The target is the toxin Doc from Acidimicrobiaceae, and the binder is a nanobody, a single antibody domain that reaches its target mainly through three loops, CDR1, CDR2 and CDR3. The site mixes several kinds of chemistry in a small area: greasy and aromatic side chains sit beside serines, a histidine and both positive and negative charges. A binder must bury nonpolar groups against the first kind while giving the polar groups suitable hydrogen-bonding partners. The structures and rankings below all come from a prediction model; none were measured, and real binding may differ.

Target sequence: MTRYIDLADFLIIAEAVLGIDAKVLARSVRIDLAESALYSPSSSFDGIEFYQGFALKAAVLVMHLVKNHPLPDGNKRSSYVCLREFVHRNNYTWKTGANDEIVSTMIKVASDDITLEELTKWISSRILPA

Starting nanobody sequence: QVQLVESGGSLVQPGGSLRLSCAASGRTFSLLFMGWFRQAPGKEREFVAAIDWMLGTTNYADSAKGRFTLSRDNTKNTVYLQMNSLKPDDTAVYYCAAGQGSGDVSRAERYDYWGQGTQVTVSS

Structure prediction before any mutation:
Amino acid sequence: MTRYIDLADFLIIAEAVLGIDAKVLARSVRIDLAESALYSPSSSFDGIEFYQGFALKAAVLVMHLVKNHPLPDGNKRSSYVCLREFVHRNNYTWKTGANDEIVSTMIKVASDDITLEELTKWISSRILPA
Amino acid sequence: QVQLVESGGSLVQPGGSLRLSCAASGRTFSLLFMGWFRQAPGKEREFVAAIDWMLGTTNYADSAKGRFTLSRDNTKNTVYLQMNSLKPDDTAVYYCAAGQGSGDVSRAERYDYWGQGTQVTVSS
């Protein structure tokens, strides 16, 4: 059973990334945009998962978080930390590669220069069973 | 803060094709899913198809698979339902719906915004 990132998890991560007090952050975050992104990977229809496969779910999470822009700043960094946490809580290990590749990939998500399929493959290549 | 307007409903013969449109306006950047539902006289509203608004991924009810295609025009905030091989059983008012909710997107209560509906009639 997949263990998803919820709103409370996201706010803790965003607080750490931005260095902003939780009460201030709570008033600054577009809660509707954050929830939309965080819950999208668990979507279903007629009891069937809308997105099947762990790497695909992770890619969906990242794409929605980056593109929905729920935070005033730090959306790419917060999305990457969310990705790392999602990987780890689901019993995978994340293979940290070159920092510039990570940054480049997150920029491509933000600029629509990477497809869902391509991001899924990138994530799949960076996870190992724990 | 999202308005949806359906168009394209018509009378068509069995075996025919029809393309429905749903134009979205307003605060569309916050949407997660758009869906098509239909309601025949005396029946409950039933799910037809859904699309991830941002990513374009689609899924269909069993009754629609292989005959209907849901797509999005990235430039016009419009989704299309291409319906082929129409049957009398497809006769219904078709509704476009949109929402931010996750969960089971085949359930109408997951959608916050609805269009007025467009009548599709399949009859010889």

Residues are numbered sequentially along each chain, not by an antibody scheme. On the target, helices supply S36, Y39, S40, V60, M63, H64, K67, N68 and L116, while loops supply S43, S44, F45, D46, F50 and Y51. In the starting model, the binder's L55 filled the greasy patch around V60, M63 and L116, its D52 hydrogen-bonded to Y51 and H64, and its CDR3 lay along the loop from S43 to D46. Each trial below is compared with the baseline, the best design up to that point.

## Trial 1: A to P at position 108

This edit fell near the end of the binder's CDR3. The edited design ranked better than the starting one and became the baseline. Neither the old alanine nor the new proline had a steady contact with the target, so the interface does not explain the gain. One possibility is that proline, a more rigid residue, helped the loop hold its shape.

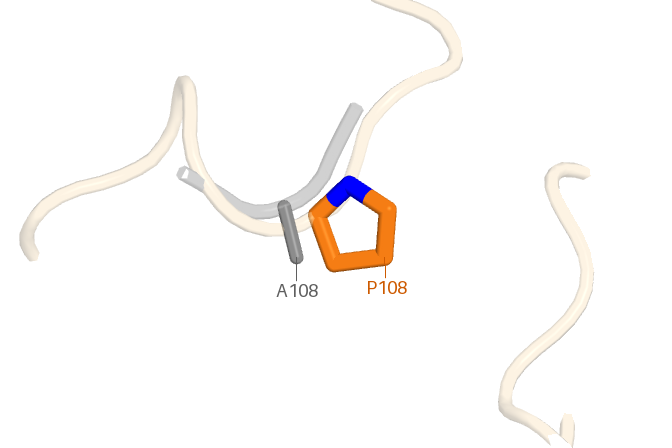
Close-up of A to P at position 108, with the old side chain in gray and the new one in orange; no target residue is close enough to be drawn. Dashes in these pictures mark polar contacts in a single prediction; only those that persist from model to model count as bonds in the text.

## Trial 2: D to N at position 52 and G to L at position 103

These edits, one in CDR2 and one in CDR3, were made together. The pair ranked worse, and the baseline stayed as it was. The binder was modelled in a different pose. D52 had hydrogen-bonded to the target's Y51 and H64, whereas N52 came only loosely near A16. G103 had shared a backbone-to-backbone hydrogen bond with S44; L103 instead lay against I12 and I13. The original contacts at both positions were gone, but this trial cannot say which edit mattered more.

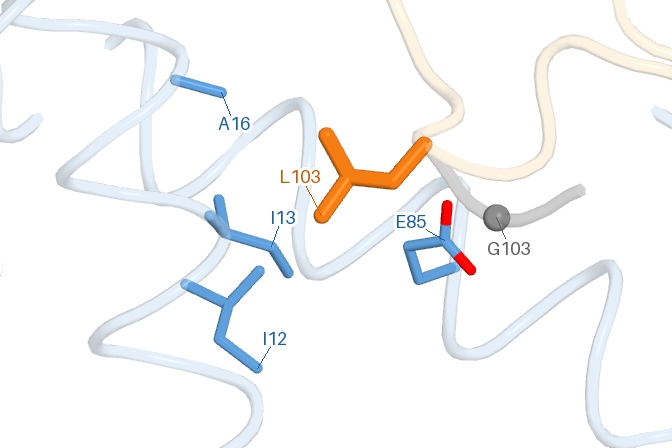
Close-up of G to L at position 103, with the old binder laid onto the new pose and the target's I12, I13, A16 and E85 drawn.

## Trial 3: N to Y at position 59

Here a CDR2 asparagine was exchanged for a tyrosine. The result ranked far worse, so N59 was kept. In the baseline, N59 rested against the target's F45 and F50 and its side chain hydrogen-bonded to the backbone of F50. With Y59 the model could not settle on a reliable pose. Tyrosine is much larger than asparagine, and probably had too little room, even with aromatic neighbors that might have seemed inviting.

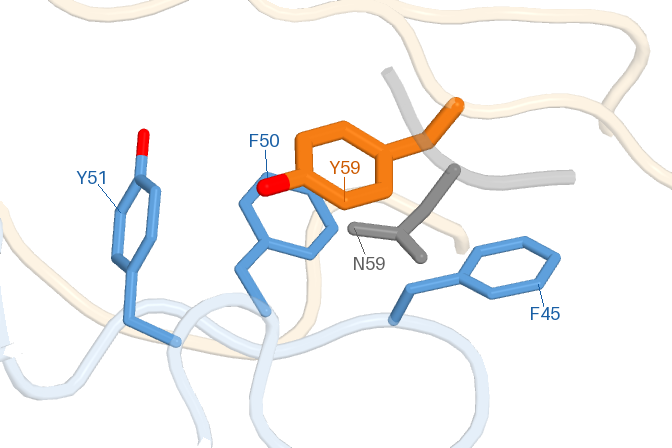
Close-up of N to Y at position 59, with the target's F45, F50 and Y51 drawn.

## Trial 4: G to K at position 103

The CDR3 glycine was edited again, this time on its own and to lysine. This ranked far worse than the baseline, which did not change. G103 met the target through its backbone, hydrogen-bonding to the backbone of S44. K103 left no dependable placement of the binder. Glycine has no side chain beyond a hydrogen, so the likely problem was the sheer bulk of lysine where the chain runs close to the target.

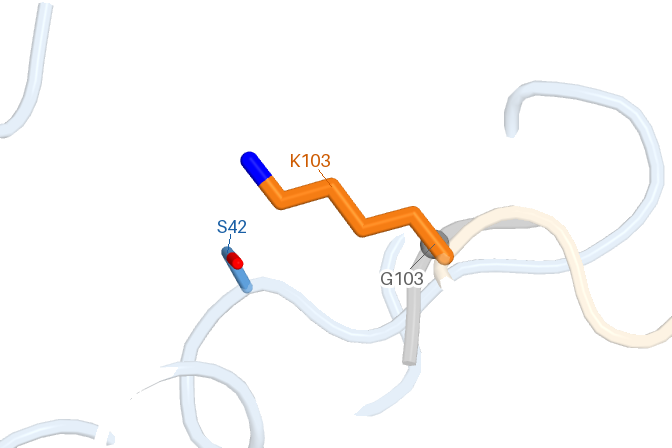
Close-up of G to K at position 103, with the target's S42 drawn.

## Trial 5: L to N at position 32 and S to A at position 102

One edit was in CDR1, the other in CDR3. Together they ranked better, and both were carried into the new baseline. L32 had leaned on the target's S40; N32 hydrogen-bonded to S36 and S40. A102 kept the contact with Y39 that S102 had made. Elsewhere, the backbone of G103 gained a hydrogen bond to S43, while D104 lost one to the backbone of D46. A polar side chain plausibly suits a serine-lined surface better than leucine, but the edits were not separated, so neither can claim the gain.

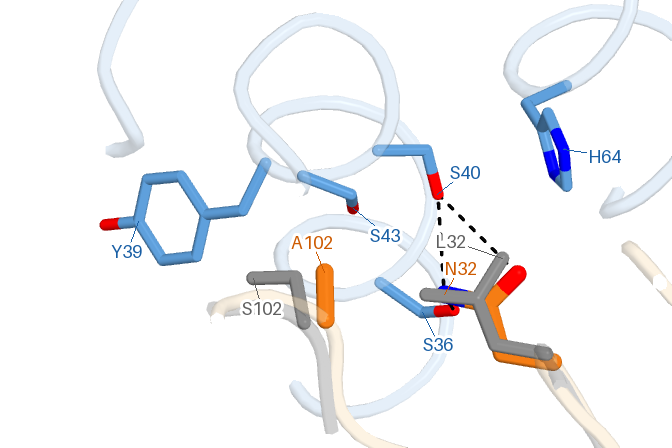
Close-up of L to N at position 32 and S to A at position 102, with the target's S36, Y39, S40, S43 and H64 drawn.

## Trial 6: T to V at position 57

This edit replaced a CDR2 threonine with valine, a side chain of similar size but without the hydroxyl. It ranked better and was adopted as the baseline. Both T57 and V57 sat against the target's F50 and Y51. Because those partners are aromatic, the fully nonpolar valine was probably the better match. The binder's F33 also came into contact with Y51, and Q100 with D32.

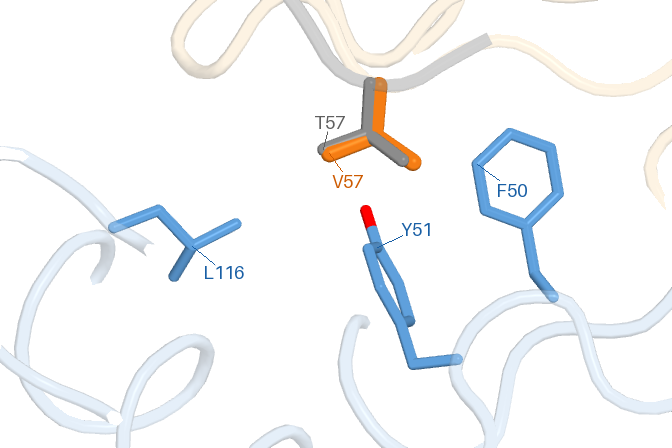
Close-up of T to V at position 57, with the target's F50, Y51 and L116 drawn.

## Trial 7: Q to R at position 100

In CDR3, a neutral glutamine gave way to a positively charged arginine. The edited design ranked worse, leaving the baseline in place. Q100 had touched the target's D32 and hydrogen-bonded to S36 through its backbone. R100 formed a salt bridge with E35 instead. S30 of the binder took up contacts with D32 and S36, and F29 reached N68, but F33 lost Y51 and the backbone of G103 lost its hydrogen bond to S43. The new charge pairing apparently did not make up for those losses.

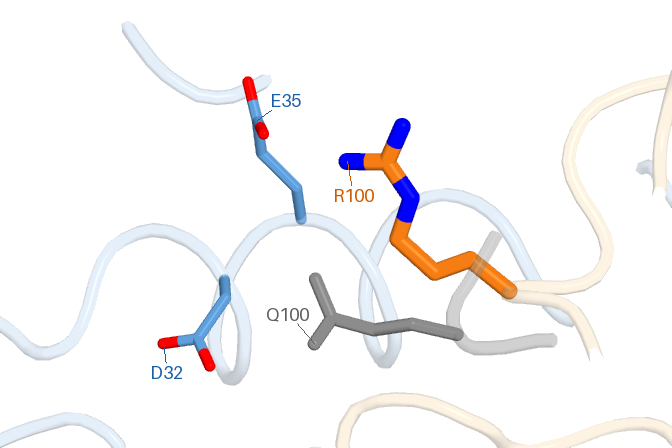
Close-up of Q to R at position 100, with the target's D32 and E35 drawn.

## Trial 8: S to Q at position 106

The edit lengthened a small polar side chain in CDR3. It ranked far worse and was not kept. S106 had been busy for its size: it touched the target's F45 and D46, and hydrogen-bonded to both the side chain and the backbone of D46. With Q106, no trustworthy pose emerged. Glutamine is also polar, so its extra length is the likelier culprit.

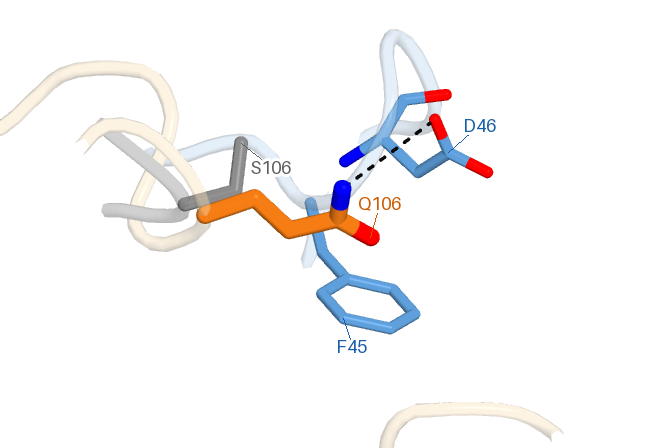
Close-up of S to Q at position 106, with the target's F45 and D46 drawn.

## Trial 9: M to L at position 54 and Q to R at position 100

The arginine returned in CDR3, now accompanied by a leucine in CDR2. The combination ranked worse, and neither edit was carried forward. L54 kept the contacts of M54 with the target's H64 and K67. R100 came only loosely near S36, without the salt bridge to E35 seen before. F33 again lost Y51, and G103 its backbone hydrogen bond to S43, although N32 gained a hydrogen bond to H64. Since R100 alone had also ranked worse on this baseline, it may account for the result; the effect of L54 remains unknown.

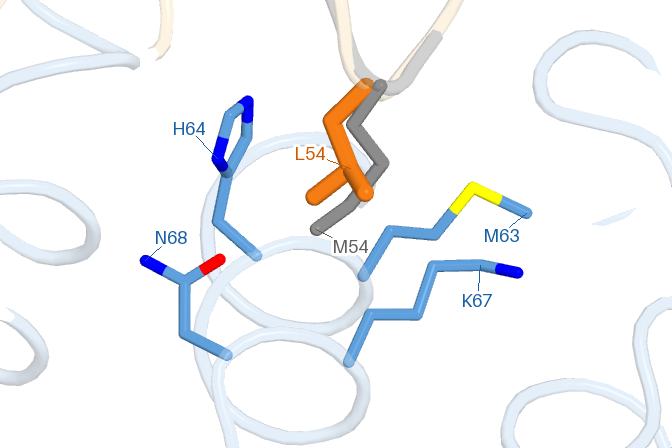
Close-up of M to L at position 54, with the target's M63, H64, K67 and N68 drawn.

## Trial 10: L to V at position 55

This CDR2 edit trimmed a nonpolar side chain while keeping it nonpolar. It ranked far worse, and L55 stayed. L55 had lain against the target's V60, M63, H64 and L116. V55 still met M63 and L116, and touched Y51, but no longer reached V60 or H64. The shorter side chain probably filled the greasy patch less well. Contacts shifted elsewhere too: D104 regained F45 and the backbone of D46, while F33 lost Y51 and G103 lost S43.

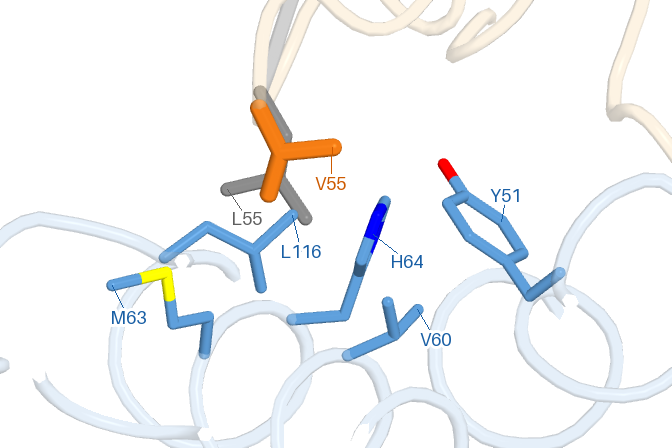
Close-up of L to V at position 55, with the target's Y51, V60, M63, H64 and L116 drawn.

## Trial 11: F to V at position 29

In CDR1, an aromatic side chain was swapped for a smaller, branched one. That ranked worse than the baseline, which was retained. F29 had only grazed the target's R30 and L33, while V29 settled against L33 and N68. Direct contact therefore improved, yet the ranking fell. At the same time N32 exchanged its hydrogen bond to S36 for one to H64, and F33 lost Y51. These mixed changes do not clearly explain the outcome.

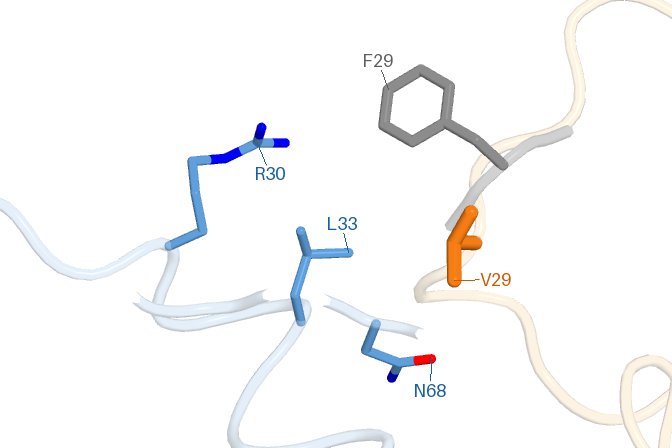
Close-up of F to V at position 29, with the target's R30, L33 and N68 drawn.

## Trial 12: S to R at position 106

Position 106 was edited again, from serine to arginine. The design ranked far worse, and S106 remained in the baseline. On charge alone, arginine might look attractive beside the target's D46. But S106 already contacted F45 and hydrogen-bonded to D46, and the model found no convincing pose with R106. As with glutamine, the longer side chain was probably too large for the space.

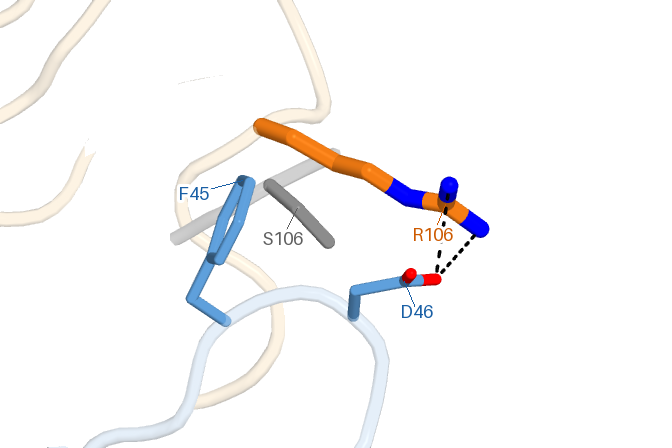
Close-up of S to R at position 106, with the target's F45 and D46 drawn.

## Trial 13: V to P at position 105

This edit placed a proline in the middle of the CDR3 contact region. It ranked far worse, so the baseline did not move. V105 did two jobs: its backbone hydrogen-bonded to the backbone of the target's S44, and its side chain sat against F50. P105 yielded no reliable pose. Proline is rigid and has less capacity for backbone hydrogen bonding, which likely made it a poor substitute here.

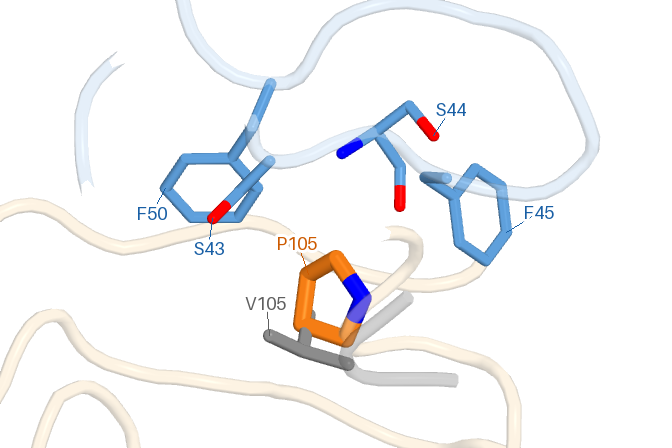
Close-up of V to P at position 105, with the target's S43, S44, F45 and F50 drawn.

## Trial 14: M to L at position 54 and G to E at position 56

Both edits lay in CDR2. Together they ranked worse, and neither was retained. L54 kept the contacts with the target's H64 and K67, and position 56 had no steady contact before or after. The visible losses were in CDR1, where N32 gave up its hydrogen bonds to S36 and S40, and F33 its contact with Y51. Nothing at the edited positions explains why, and the two edits cannot be told apart.

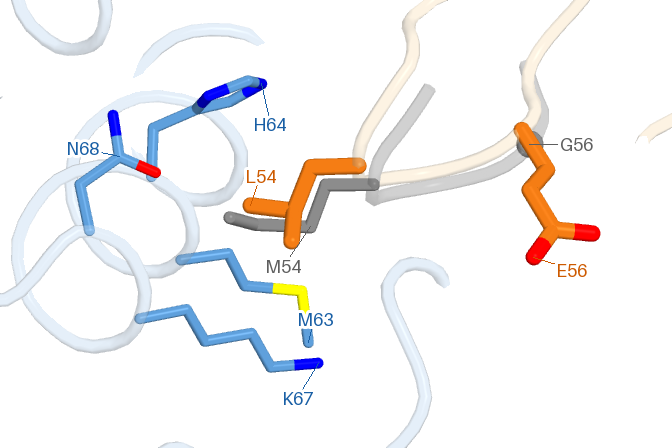
Close-up of M to L at position 54 and G to E at position 56, with the target's M63, H64, K67 and N68 drawn.

## Trial 15: D to E at position 52

The CDR2 aspartate became glutamate, which has the same charge but is slightly longer. This ranked far worse; D52 was kept. D52 hydrogen-bonded to the target's Y51 and H64 and rested against Y51. With E52, confidence in the pose was lost. Charge was unchanged, so the added length is the probable cause.

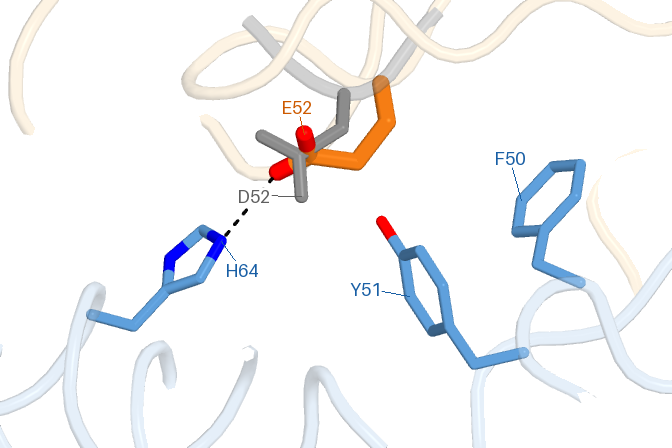
Close-up of D to E at position 52, with the target's F50, Y51 and H64 drawn.

## Trial 16: G to L at position 103

Leucine was placed at position 103 again, this time without a second edit. It ranked far worse, and the glycine stayed. L103 held on to its backbone hydrogen bonding with the target's S44 but lost the bond to S43. N32 also lost S36, and F33 lost Y51. As with lysine, a bulky side chain appears to be poorly tolerated here, even when part of the backbone contact survives.

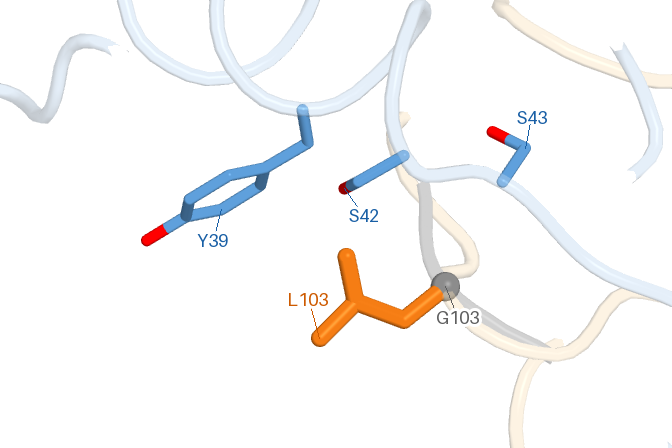
Close-up of G to L at position 103, with the target's Y39, S42 and S43 drawn.

## Trial 17: G to L at position 99

Another CDR3 glycine was edited to leucine, near the start of the loop. The change ranked better and was taken into the baseline. Neither G99 nor L99 had a steady contact with the target. Elsewhere, N32 gained a hydrogen bond to H64, while Q100 lost its contact with D32. The direct contacts give no clear reason for the gain; any benefit may have come through the loop itself.

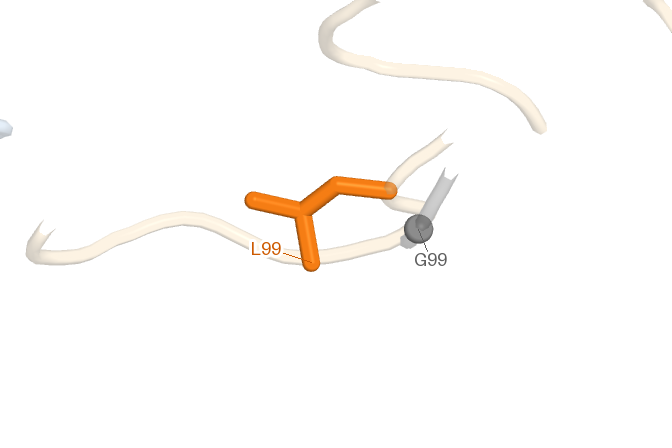
Close-up of G to L at position 99; no target residue is close enough to be drawn.

## Trial 18: N to Q at position 32 and A to G at position 50

The CDR1 asparagine was lengthened to glutamine and a CDR2 alanine was reduced to glycine. The pair ranked far worse, and the baseline held. Q32 kept the hydrogen bonds to the target's S36, S40 and H64 and added one to the backbone of S36. A50 had rested against F50, which G50 hardly met. F33 lost S43 and Y51. More hydrogen bonding at position 32 evidently did not rescue the design, but the trial does not show which edit did the harm.

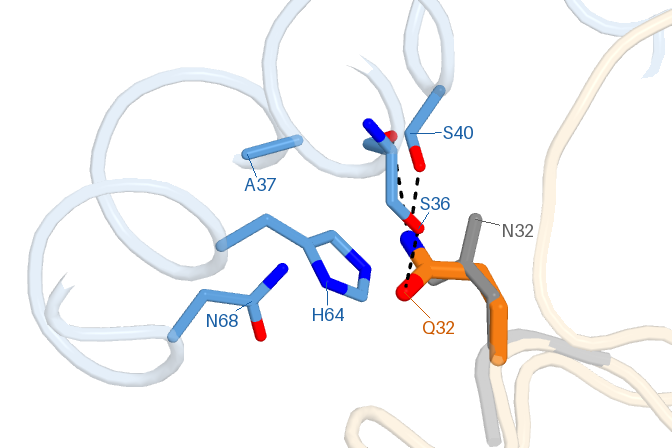
Close-up of N to Q at position 32, with the target's S36, A37, S40, H64 and N68 drawn.

## The best design

The overall best was the baseline set by L99, which also carried P108, N32, A102 and V57. It was predicted to rank far better than the starting design, with a confidently modelled interface.

Final nanobody sequence: QVQLVESGGSLVQPGGSLRLSCAASGRTFSLNFMGWFRQAPGKEREFVAAIDWMLGVTNYADSAKGRFTLSRDNTKNTVYLQMNSLKPDDTAVYYCAALQGAGDVSRPERYDYWGQGTQVTVSS

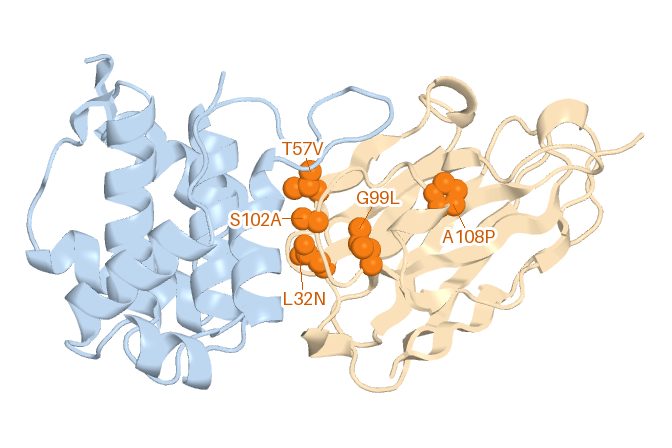
The whole final complex, with the target in pale blue, the binder in pale orange and the side chains that differ from the start shown as orange spheres.

## What this target wants from a binder

The predictions favor a binder that fills the target's greasy patch from CDR2 and follows its S43 to D46 loop with a closely fitting CDR3. Position 55 wants leucine, large enough to cover V60, M63, H64 and L116; valine fell short. Position 57 favors a compact nonpolar side chain against F50 and Y51. At position 52, aspartate serves Y51 and H64, and even glutamate was too much. Asparagine suits position 59, where tyrosine failed.

In CDR3, position 103 calls for glycine, since both lysine and leucine ranked far worse. Position 105 needs valine rather than proline, and position 106 a small polar serine beside D46, not glutamine or arginine. Glutamine is preferred to arginine at position 100, despite the acidic residues nearby.

Other lessons are less certain. Asparagine at position 32 fits the serines and H64, but it arrived together with A102, and glutamine there was tried only alongside G50. Leucine at position 54 was never tested alone. F33 and F47 contact the aromatic loop but were never edited, so their importance is only suggested. Finally, P108 and L99 ranked better without touching the target, and F29 outranked a valine that made more contact: residues outside the direct interface deserve attention too.